# Side-chain changes in a minibinder for KhpA

The target is the bacterial RNA-binding protein KhpA.

Target sequence: MKSLTEYIARSLVEHPDEVDVREYRHGGRVTLELQVAKDDMGRVIGKGGRVANAIRNLLRVTAEREGLQVTLDVIEP

Starting binder: PIGEELKAAQLEVTKLIAEPVANRYKKARGDKDPNEKVPIKIKRLGEDKYLVTMTFKKGRLLMIAILPKGVRYKPEDSKEWIPQEEFAKKLQ

Predicted starting complex, target first:
Amino acid sequence: MKSLTEYIARSLVEHPDEVDVREYRHGGRVTLELQVAKDDMGRVIGKGGRVANAIRNLLRVTAEREGLQVTLDVIEP
Amino acid sequence: PIGEELKAAQLEVTKLIAEPVANRYKKARGDKDPNEKVPIKIKRLGEDKYLVTMTFKKGRLLMIAILPKGVRYKPEDSKEWIPQEEFAKKLQ
């Protein structure tokens, strides 16, 4: 899930070298923290949160196939 | 329902990344026409496998394979599918 999130974020942003994804596991829960350059925040969130929500939905469905729950947090730099 | 939901989620994300990737590839190749229309074809090759084909002017292609273990790229000047890190070098 971390690598998939990294791929998607790096494809969306102008500063792919500043993309950082951290994965934390707590039993059946996975938390992913995505950090991007300040001026890339709008690209990963999108209008009305549309982009972030599409990413969250993909991660959720992917995690459910493995019996896991996932949360994606977009972190301010 | 889970299989269809996954397919729809993958397709939606694929559409959202396709335009930024096409724009960066145009820039790296020196094609700086901001109005260039880049046709994008998405073909499902299997349950967890997608092929995205981007067609640039003069017949130049960029192909993206979305696989269970990650994403691979095939630019027109490459004989092999390459990982994102190697593709990023070609964008510079």

All structures and binding effects here are model predictions, and experiments might show something different.

## 1. I17E/V21A

With I17E/V21A in the binder's first helix, computed binding went down, and the starting design remained the baseline. I17 had rested against target S11 and L12, while V21 only grazed S11. The mutant could not be placed reliably. Burying a carboxylate at position 17 may have been costly, although the two changes were not separated.

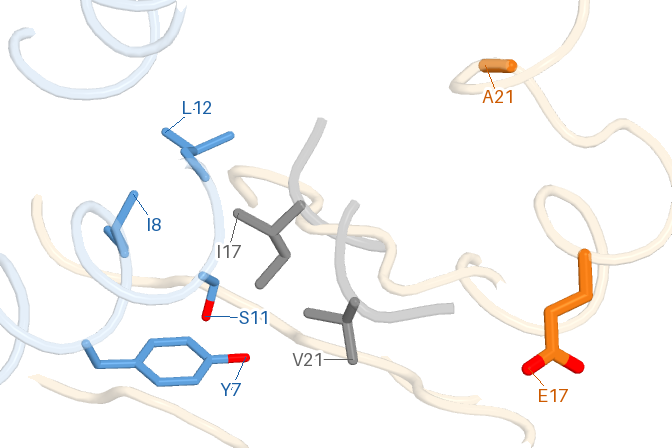
I17E/V21A laid onto the earlier pose, with old side chains in gray, new ones in orange and target Y7, I8, S11 and L12 in blue. The close-ups each come from a single predicted structure, whose polar contacts are dashed; the description keeps to bonds found in a majority of the models.

## 2. V71P

V71P, in the fourth strand, improved the modelled interface greatly and entered the baseline. Valine and proline both lay against target Y7, so the contacts do not explain the gain.

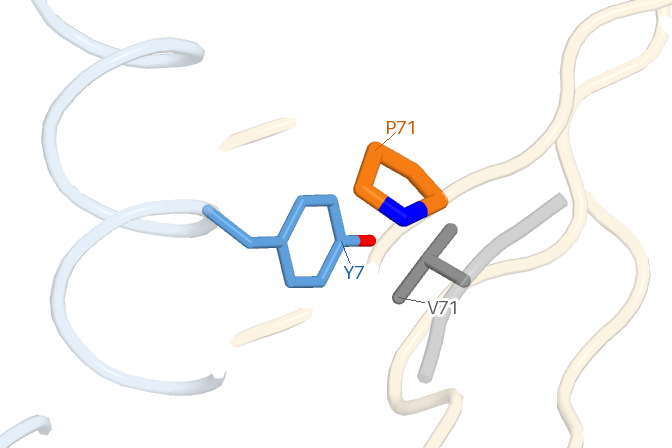
V71P beside target Y7.

## 3. P1S/P20S/L67F

The P1S/P20S/L67F mutant raised computed binding and became the baseline. Loop residue L67 had made no lasting contact, whereas F67 reached target L4, Y7 and L58, a hydrophobic patch suited to an aromatic ring. In the first helix, S20 kept proline's contact with target L12 and added a hydrogen bond to its backbone. Either change could account for the gain, while position 1 stayed off the interface.

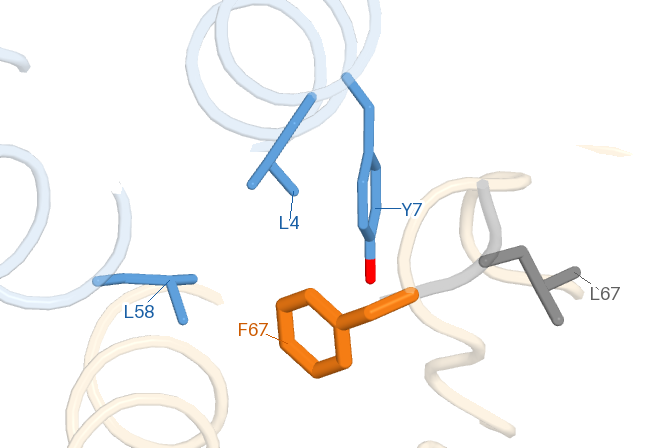
L67F with target L4, Y7 and L58.

## 4. I2Q/N23E

After I2Q/N23E in the first helix, the modelled interface improved, and both changes were kept. N23 had no steady partner, but E23 formed a salt bridge with target R43, against which binder R24 now also settled. Q2 only brushed target R65, where isoleucine had packed. The new charge pair seems the likelier cause.

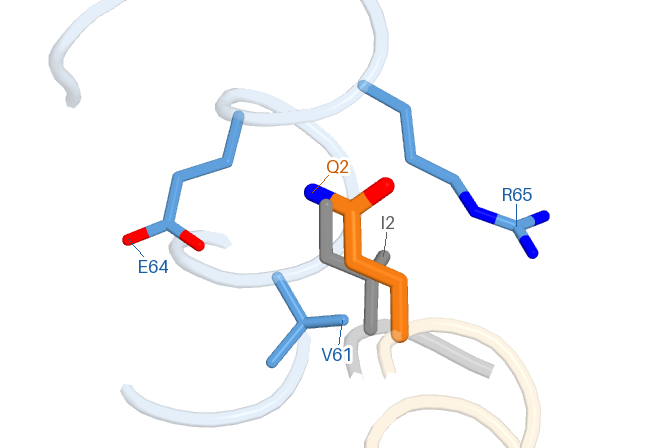
I2Q near target V61, E64 and R65.

## 5. E5F/S20V

E5F/S20V lowered computed binding and was dropped. Both helix positions kept their nonpolar contacts, but F5 lost the salt bridge to target R60, and V20 lost the hydrogen bond to target L12. The bridge from binder E23 to target R43 also disappeared. Extra hydrophobic surface apparently could not replace these polar links.

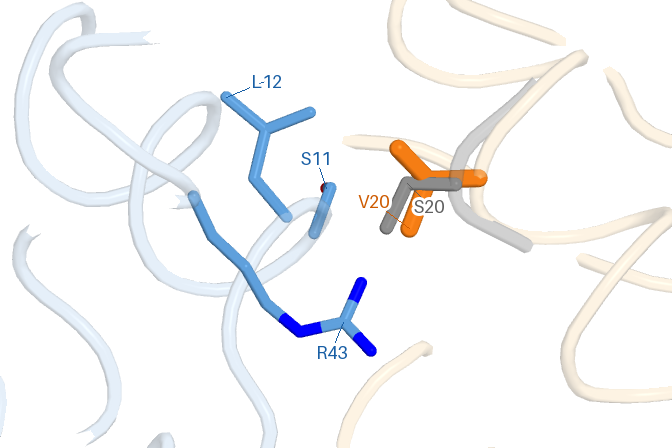
S20V with target S11, L12 and R43.

## 6. Q2S

Q2S left computed binding essentially unchanged, and the baseline kept Q2. Glutamine had skimmed target V61 and R65, and serine skimmed only V61. So marginal a site probably gains little from either polar side chain.

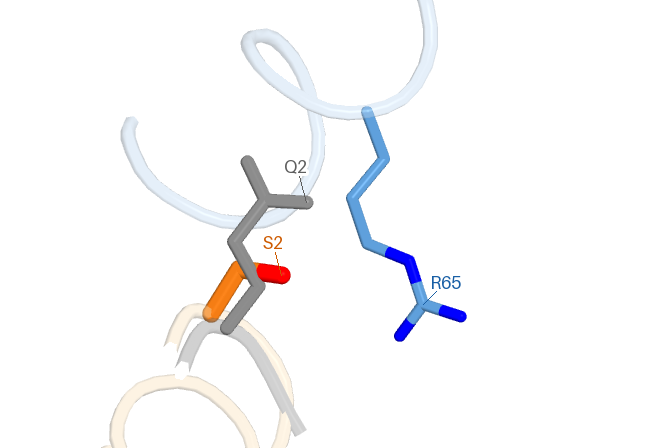
Q2S near target R65.

## 7. A9W/V13L/P71W

With A9W/V13L/P71W, the modelled interface neither improved nor deteriorated, and the baseline stood. In the first helix, W9 extended alanine's contact with target L58 to A54 and N57. Binder L13 added target I55 to the I8, A54 and L58 that valine had touched, and W71 stayed on target Y7. There seemed to be room for larger hydrophobic groups, but filling it brought no net benefit.

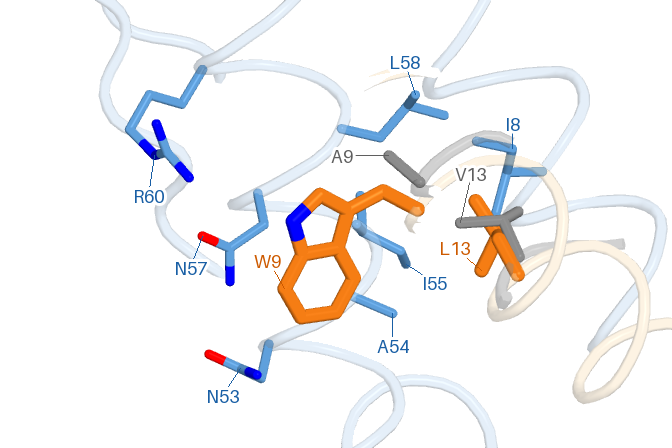
V13L and A9W among target I8, A54, I55, N57 and L58.

## 8. F67W/P68I/P71L

The F67W/P68I/P71L mutant sent computed binding down and was set aside. W67 retained phenylalanine's partners, adding target I8 and a backbone hydrogen bond to target Y7. Next to it in the loop, I68 gave up proline's packing against target L4, while L71 still met Y7. Replacing two prolines may have loosened this segment, but no change was tested alone.

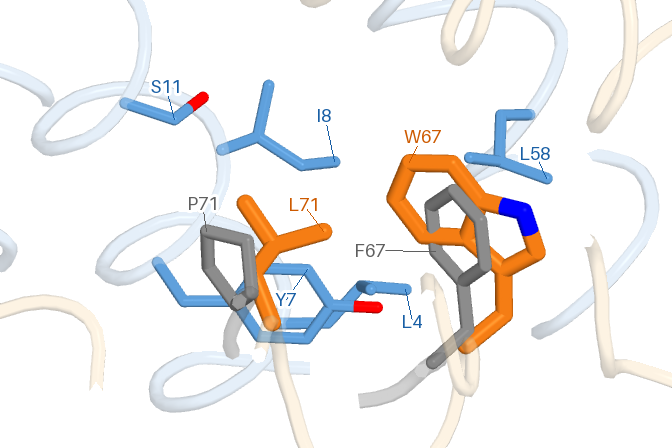
F67W and P71L with target L4, Y7, I8, S11 and L58.

## 9. R24M/F67M/P68A

Under R24M/F67M/P68A, the modelled interface deteriorated, and nothing was kept. Helix residue R24 had hydrogen-bonded to the backbone of target S11 and V13. Methionine lay against target V13, E14 and R43 but could not make those bonds. In the loop, M67 lost target L58 and A68 lost target L4. Any of these losses might have outweighed a new salt bridge between binder K27 and target E14.

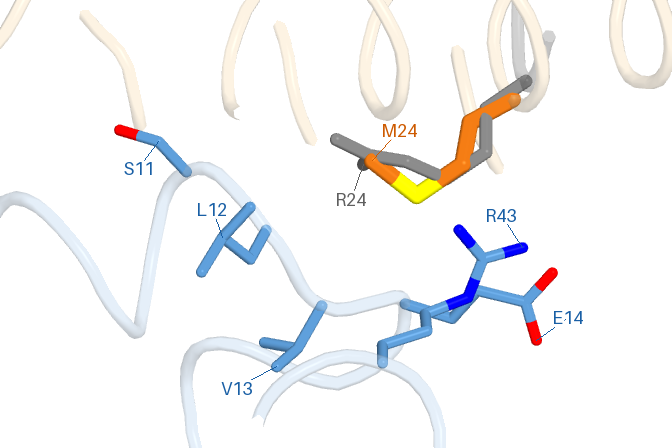
R24M with target S11, L12, V13, E14 and R43.

## 10. L6P/R24L

For L6P/R24L, computed binding went down, leaving the baseline in place. L24 touched target E14 and R43 without arginine's hydrogen bonds. P6 kept leucine's contact with target V61 but not with R65. Proline also lacks the amide hydrogen used in helical bonding, so it may have disturbed the first helix.

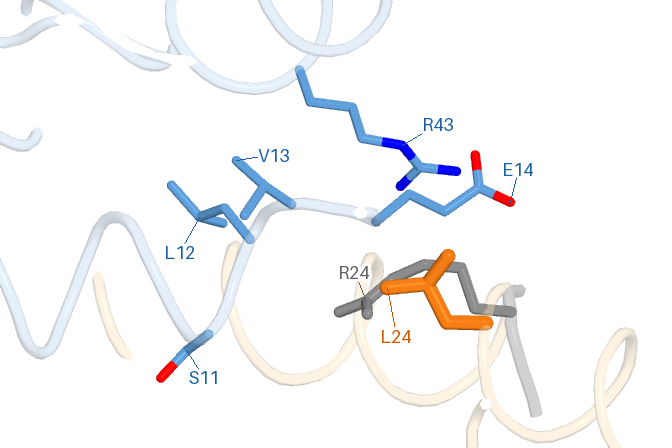
R24L beside target S11, V13, E14 and R43.

## 11. L16I/I66V/F67Y

L16I/I66V/F67Y held computed binding about level and was not adopted. Y67 met the same target residues as phenylalanine, and V66, in the third strand, remained at the fringe of target Y7. In the helix, I16 kept target V51 and added R50. These conservative changes largely preserved the packing, which probably explains the outcome.

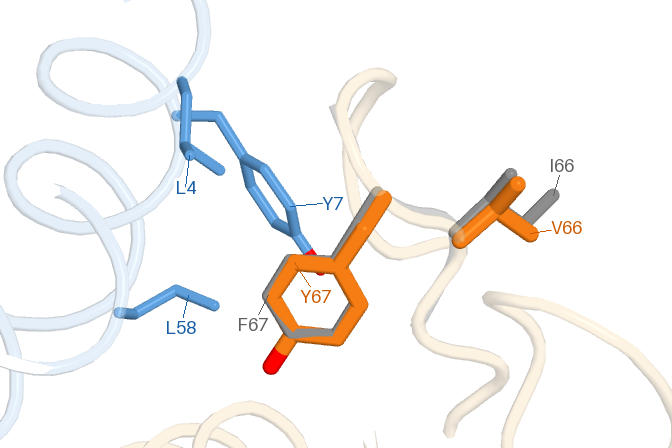
F67Y and I66V with target L4, Y7 and L58.

## 12. V13R/P71L

With V13R/P71L, the modelled interface deteriorated sharply, and the mutant was discarded. No dependable binding arrangement emerged. Binder V13 had nestled among target I8, A54 and L58, where arginine would bring bulk and charge into nonpolar surroundings. That is the likelier cause, since the complex had held together with L71 in mutant 8.

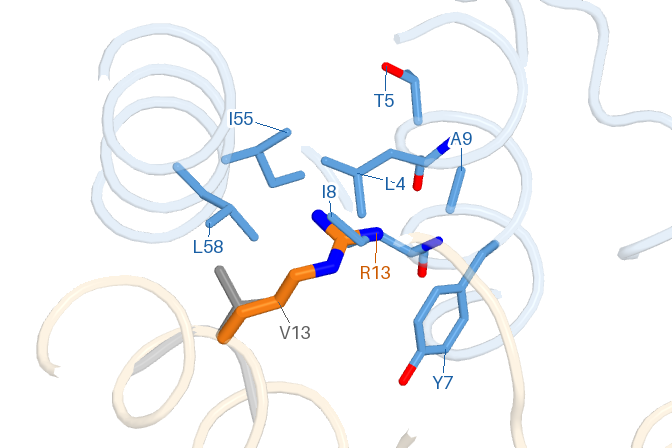
V13R laid onto the earlier pose, near target L4, I8, I55 and L58.

## 13. I17V/E23Y/E47I

I17V/E23Y/E47I drove computed binding far down and was not retained. Y23 lost the salt bridge to target R43, and loop residue I47 lost glutamate's faint contact with target R65. The smaller V17 still touched target S11 and L12, but the binder shifted, and F67 came away from target L4. The missing charge pair may have mattered, though its effect cannot be separated from the rest.

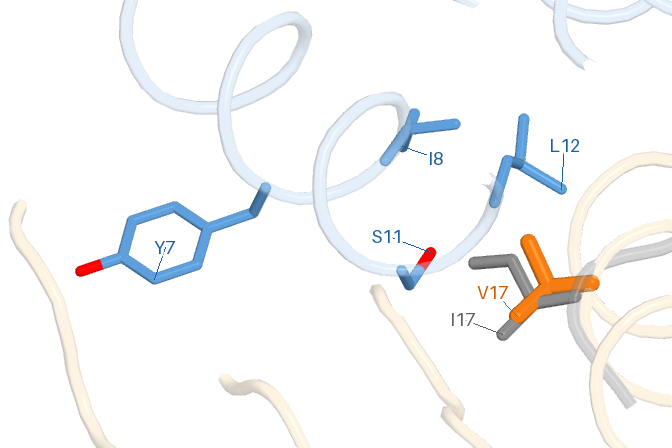
I17V with target Y7, I8, S11 and L12.

## 14. Q2V/L6E/R24I

In the Q2V/L6E/R24I mutant, computed binding fell, so the baseline stayed. E6 kept leucine's packing and gained a salt bridge with target R65, while V2 made no stable contact. I24 rested on target V13, E14 and R43 but made no hydrogen bonds. All three nonpolar replacements of R24 had thus accompanied a decline, suggesting that its bonds to the target backbone matter, although each came with other changes.

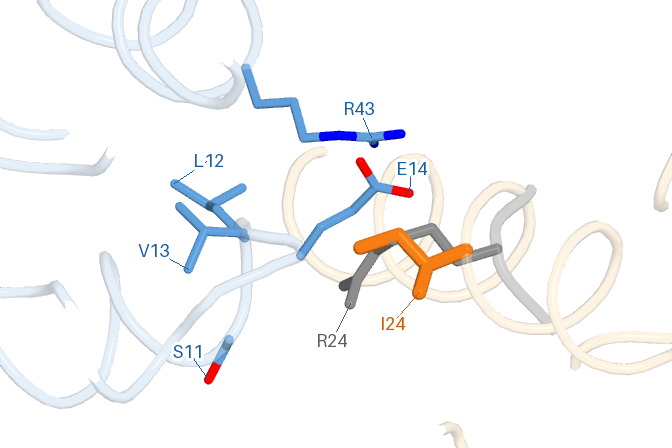
R24I near target S11, V13, E14 and R43.

## 15. G3D/I66D/P71V

G3D/I66D/P71V improved the modelled interface and became the baseline. In the first helix, D3 formed a salt bridge with target R65, where glycine had had no partner. D66 still only grazed target Y7, and V71 lay against that ring as proline had. Binder F67 gained a backbone hydrogen bond to Y7, while F67 and P68 left target L4. The gain came despite reversing V71P, so proline's advantage may have depended on its surroundings or been outweighed here.

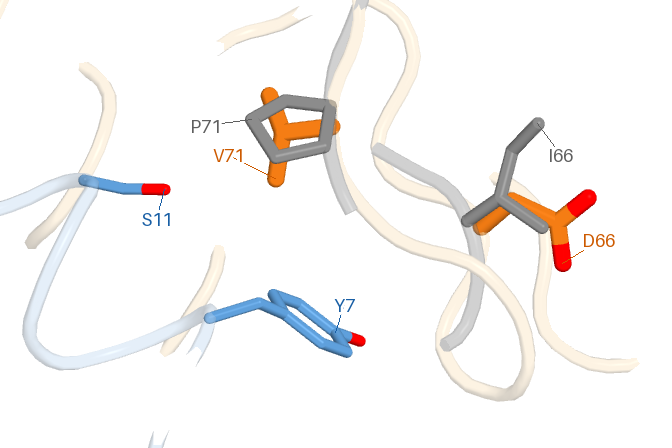
P71V and I66D beside target Y7 and S11.

## 16. F67L/K69A

After F67L/K69A, computed binding dropped steeply, and neither change was kept. L67 touched target L4 and Y7 but lost both the contact with L58 and the backbone hydrogen bond to Y7. The bridge from binder D3 to target R65 also vanished. Because K69, in the fourth strand, had only brushed Y7 before alanine removed that contact, the missing aromatic ring is the more plausible cause.

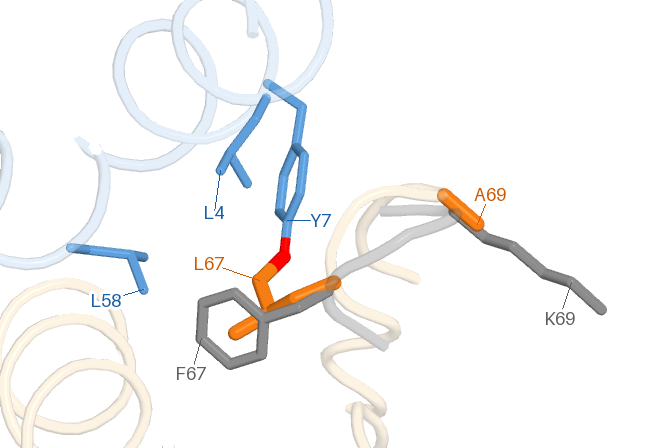
F67L/K69A with target L4, Y7 and L58.

## 17. E5K/E12D/L16F

E5K/E12D/L16F made no appreciable difference to computed binding and was not carried forward. K5 gave up the salt bridge to target R60 but removed a like-charge pairing with target E64. F16 spread from target V51 onto R50 and A54, and D12 remained peripheral. Gains and losses along the helix may have cancelled.

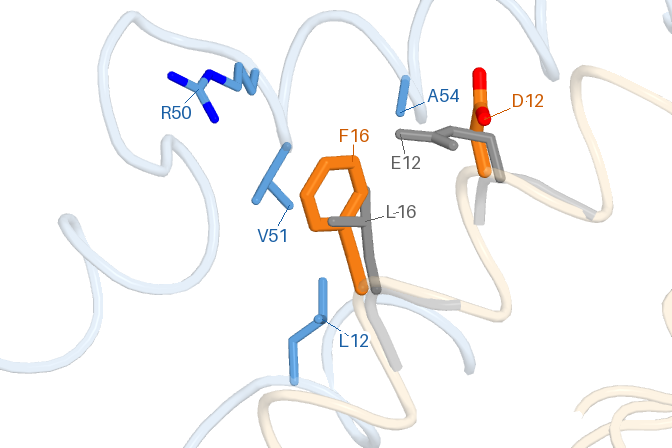
L16F and E12D with target L12, R50, V51 and A54.

## 18. L16F/Y73L

With L16F/Y73L, the modelled interface deteriorated greatly, and the baseline was retained. F16 made the same contacts as in mutant 17, which casts suspicion on Y73L in the fourth strand. Y73 had scarcely reached target S11, so the loss of that contact hardly explains the result. Binder F67 also lost its backbone hydrogen bond to target Y7, hinting that Y73 may support the binder's loop.

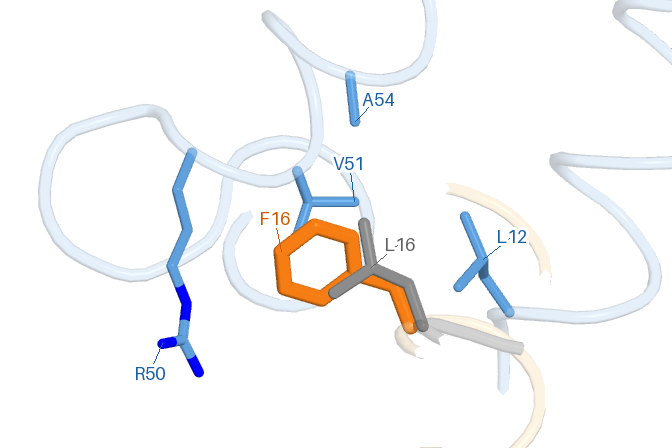
L16F against target L12, R50, V51 and A54.

## 19. D3Q

D3Q left computed binding about where it was, and D3 stayed. Glutamine made no lasting contact, so the salt bridge to target R65 was lost at no evident cost. That bridge alone is therefore unlikely to explain the gain in mutant 15.

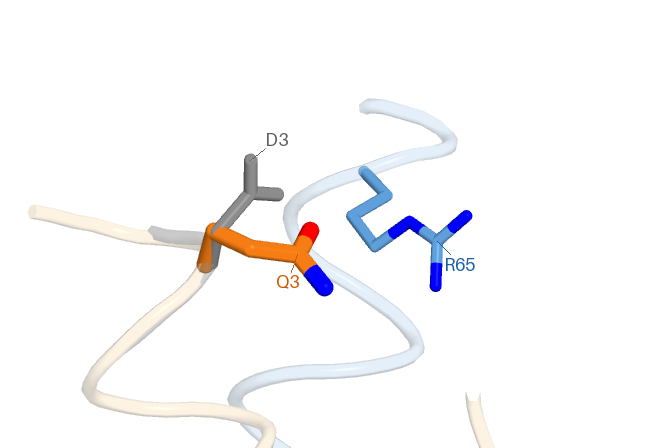
D3Q near target R65.

## The final design and what the predictions favor

Mutant 15 was the best design overall, with a confidently modelled interface and computed binding far above that of the start. It carried P1S/I2Q/G3D/P20S/N23E/I66D/L67F, with position 71 back at valine.

Final binder: SQDEELKAAQLEVTKLIAESVAERYKKARGDKDPNEKVPIKIKRLGEDKYLVTMTFKKGRLLMIADFPKGVRYKPEDSKEWIPQEEFAKKLQ

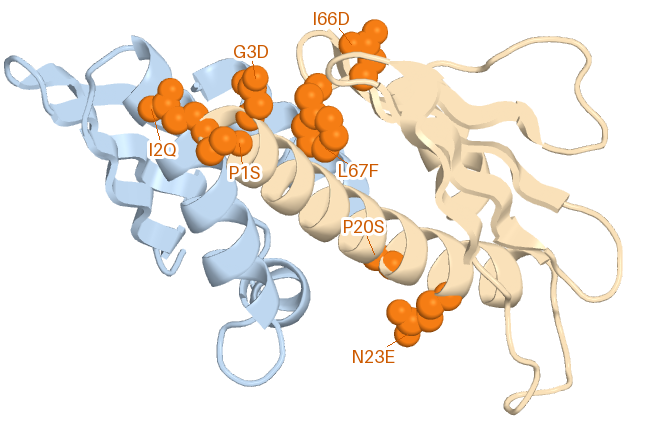
The final complex, with the target in pale blue, the binder in pale orange and side chains that differ from the start as orange spheres.

The predictions favor a helix with a nonpolar face, in which binder L6, A9, V13, L16 and I17 cover target V61, L58, A54, I8, V51 and L12. Beside it they favor an aromatic ring at binder position 67 that reaches target L58, with phenylalanine retained and tyrosine apparently tolerated. Valine or proline at binder position 71 covers target Y7, and proline was much better in the only direct comparison.

Around this core, the favored side chains are polar. Binder S20 and R24 hydrogen-bond to the target backbone from S11 to V13, while binder E23 and E5 pair with target R43 and R60, respectively. The case for E5 is weaker, and positions 2 and 3 each accepted another polar residue.

The predictions argue against charge at binder positions 13 and 17, nonpolar replacements at 20 and 24, and loss of the acid at 23 or the rings at 67 and 73. Most of these preferences are inferred from mutants with several changes. Larger side chains and additional contacts did not reliably raise computed binding.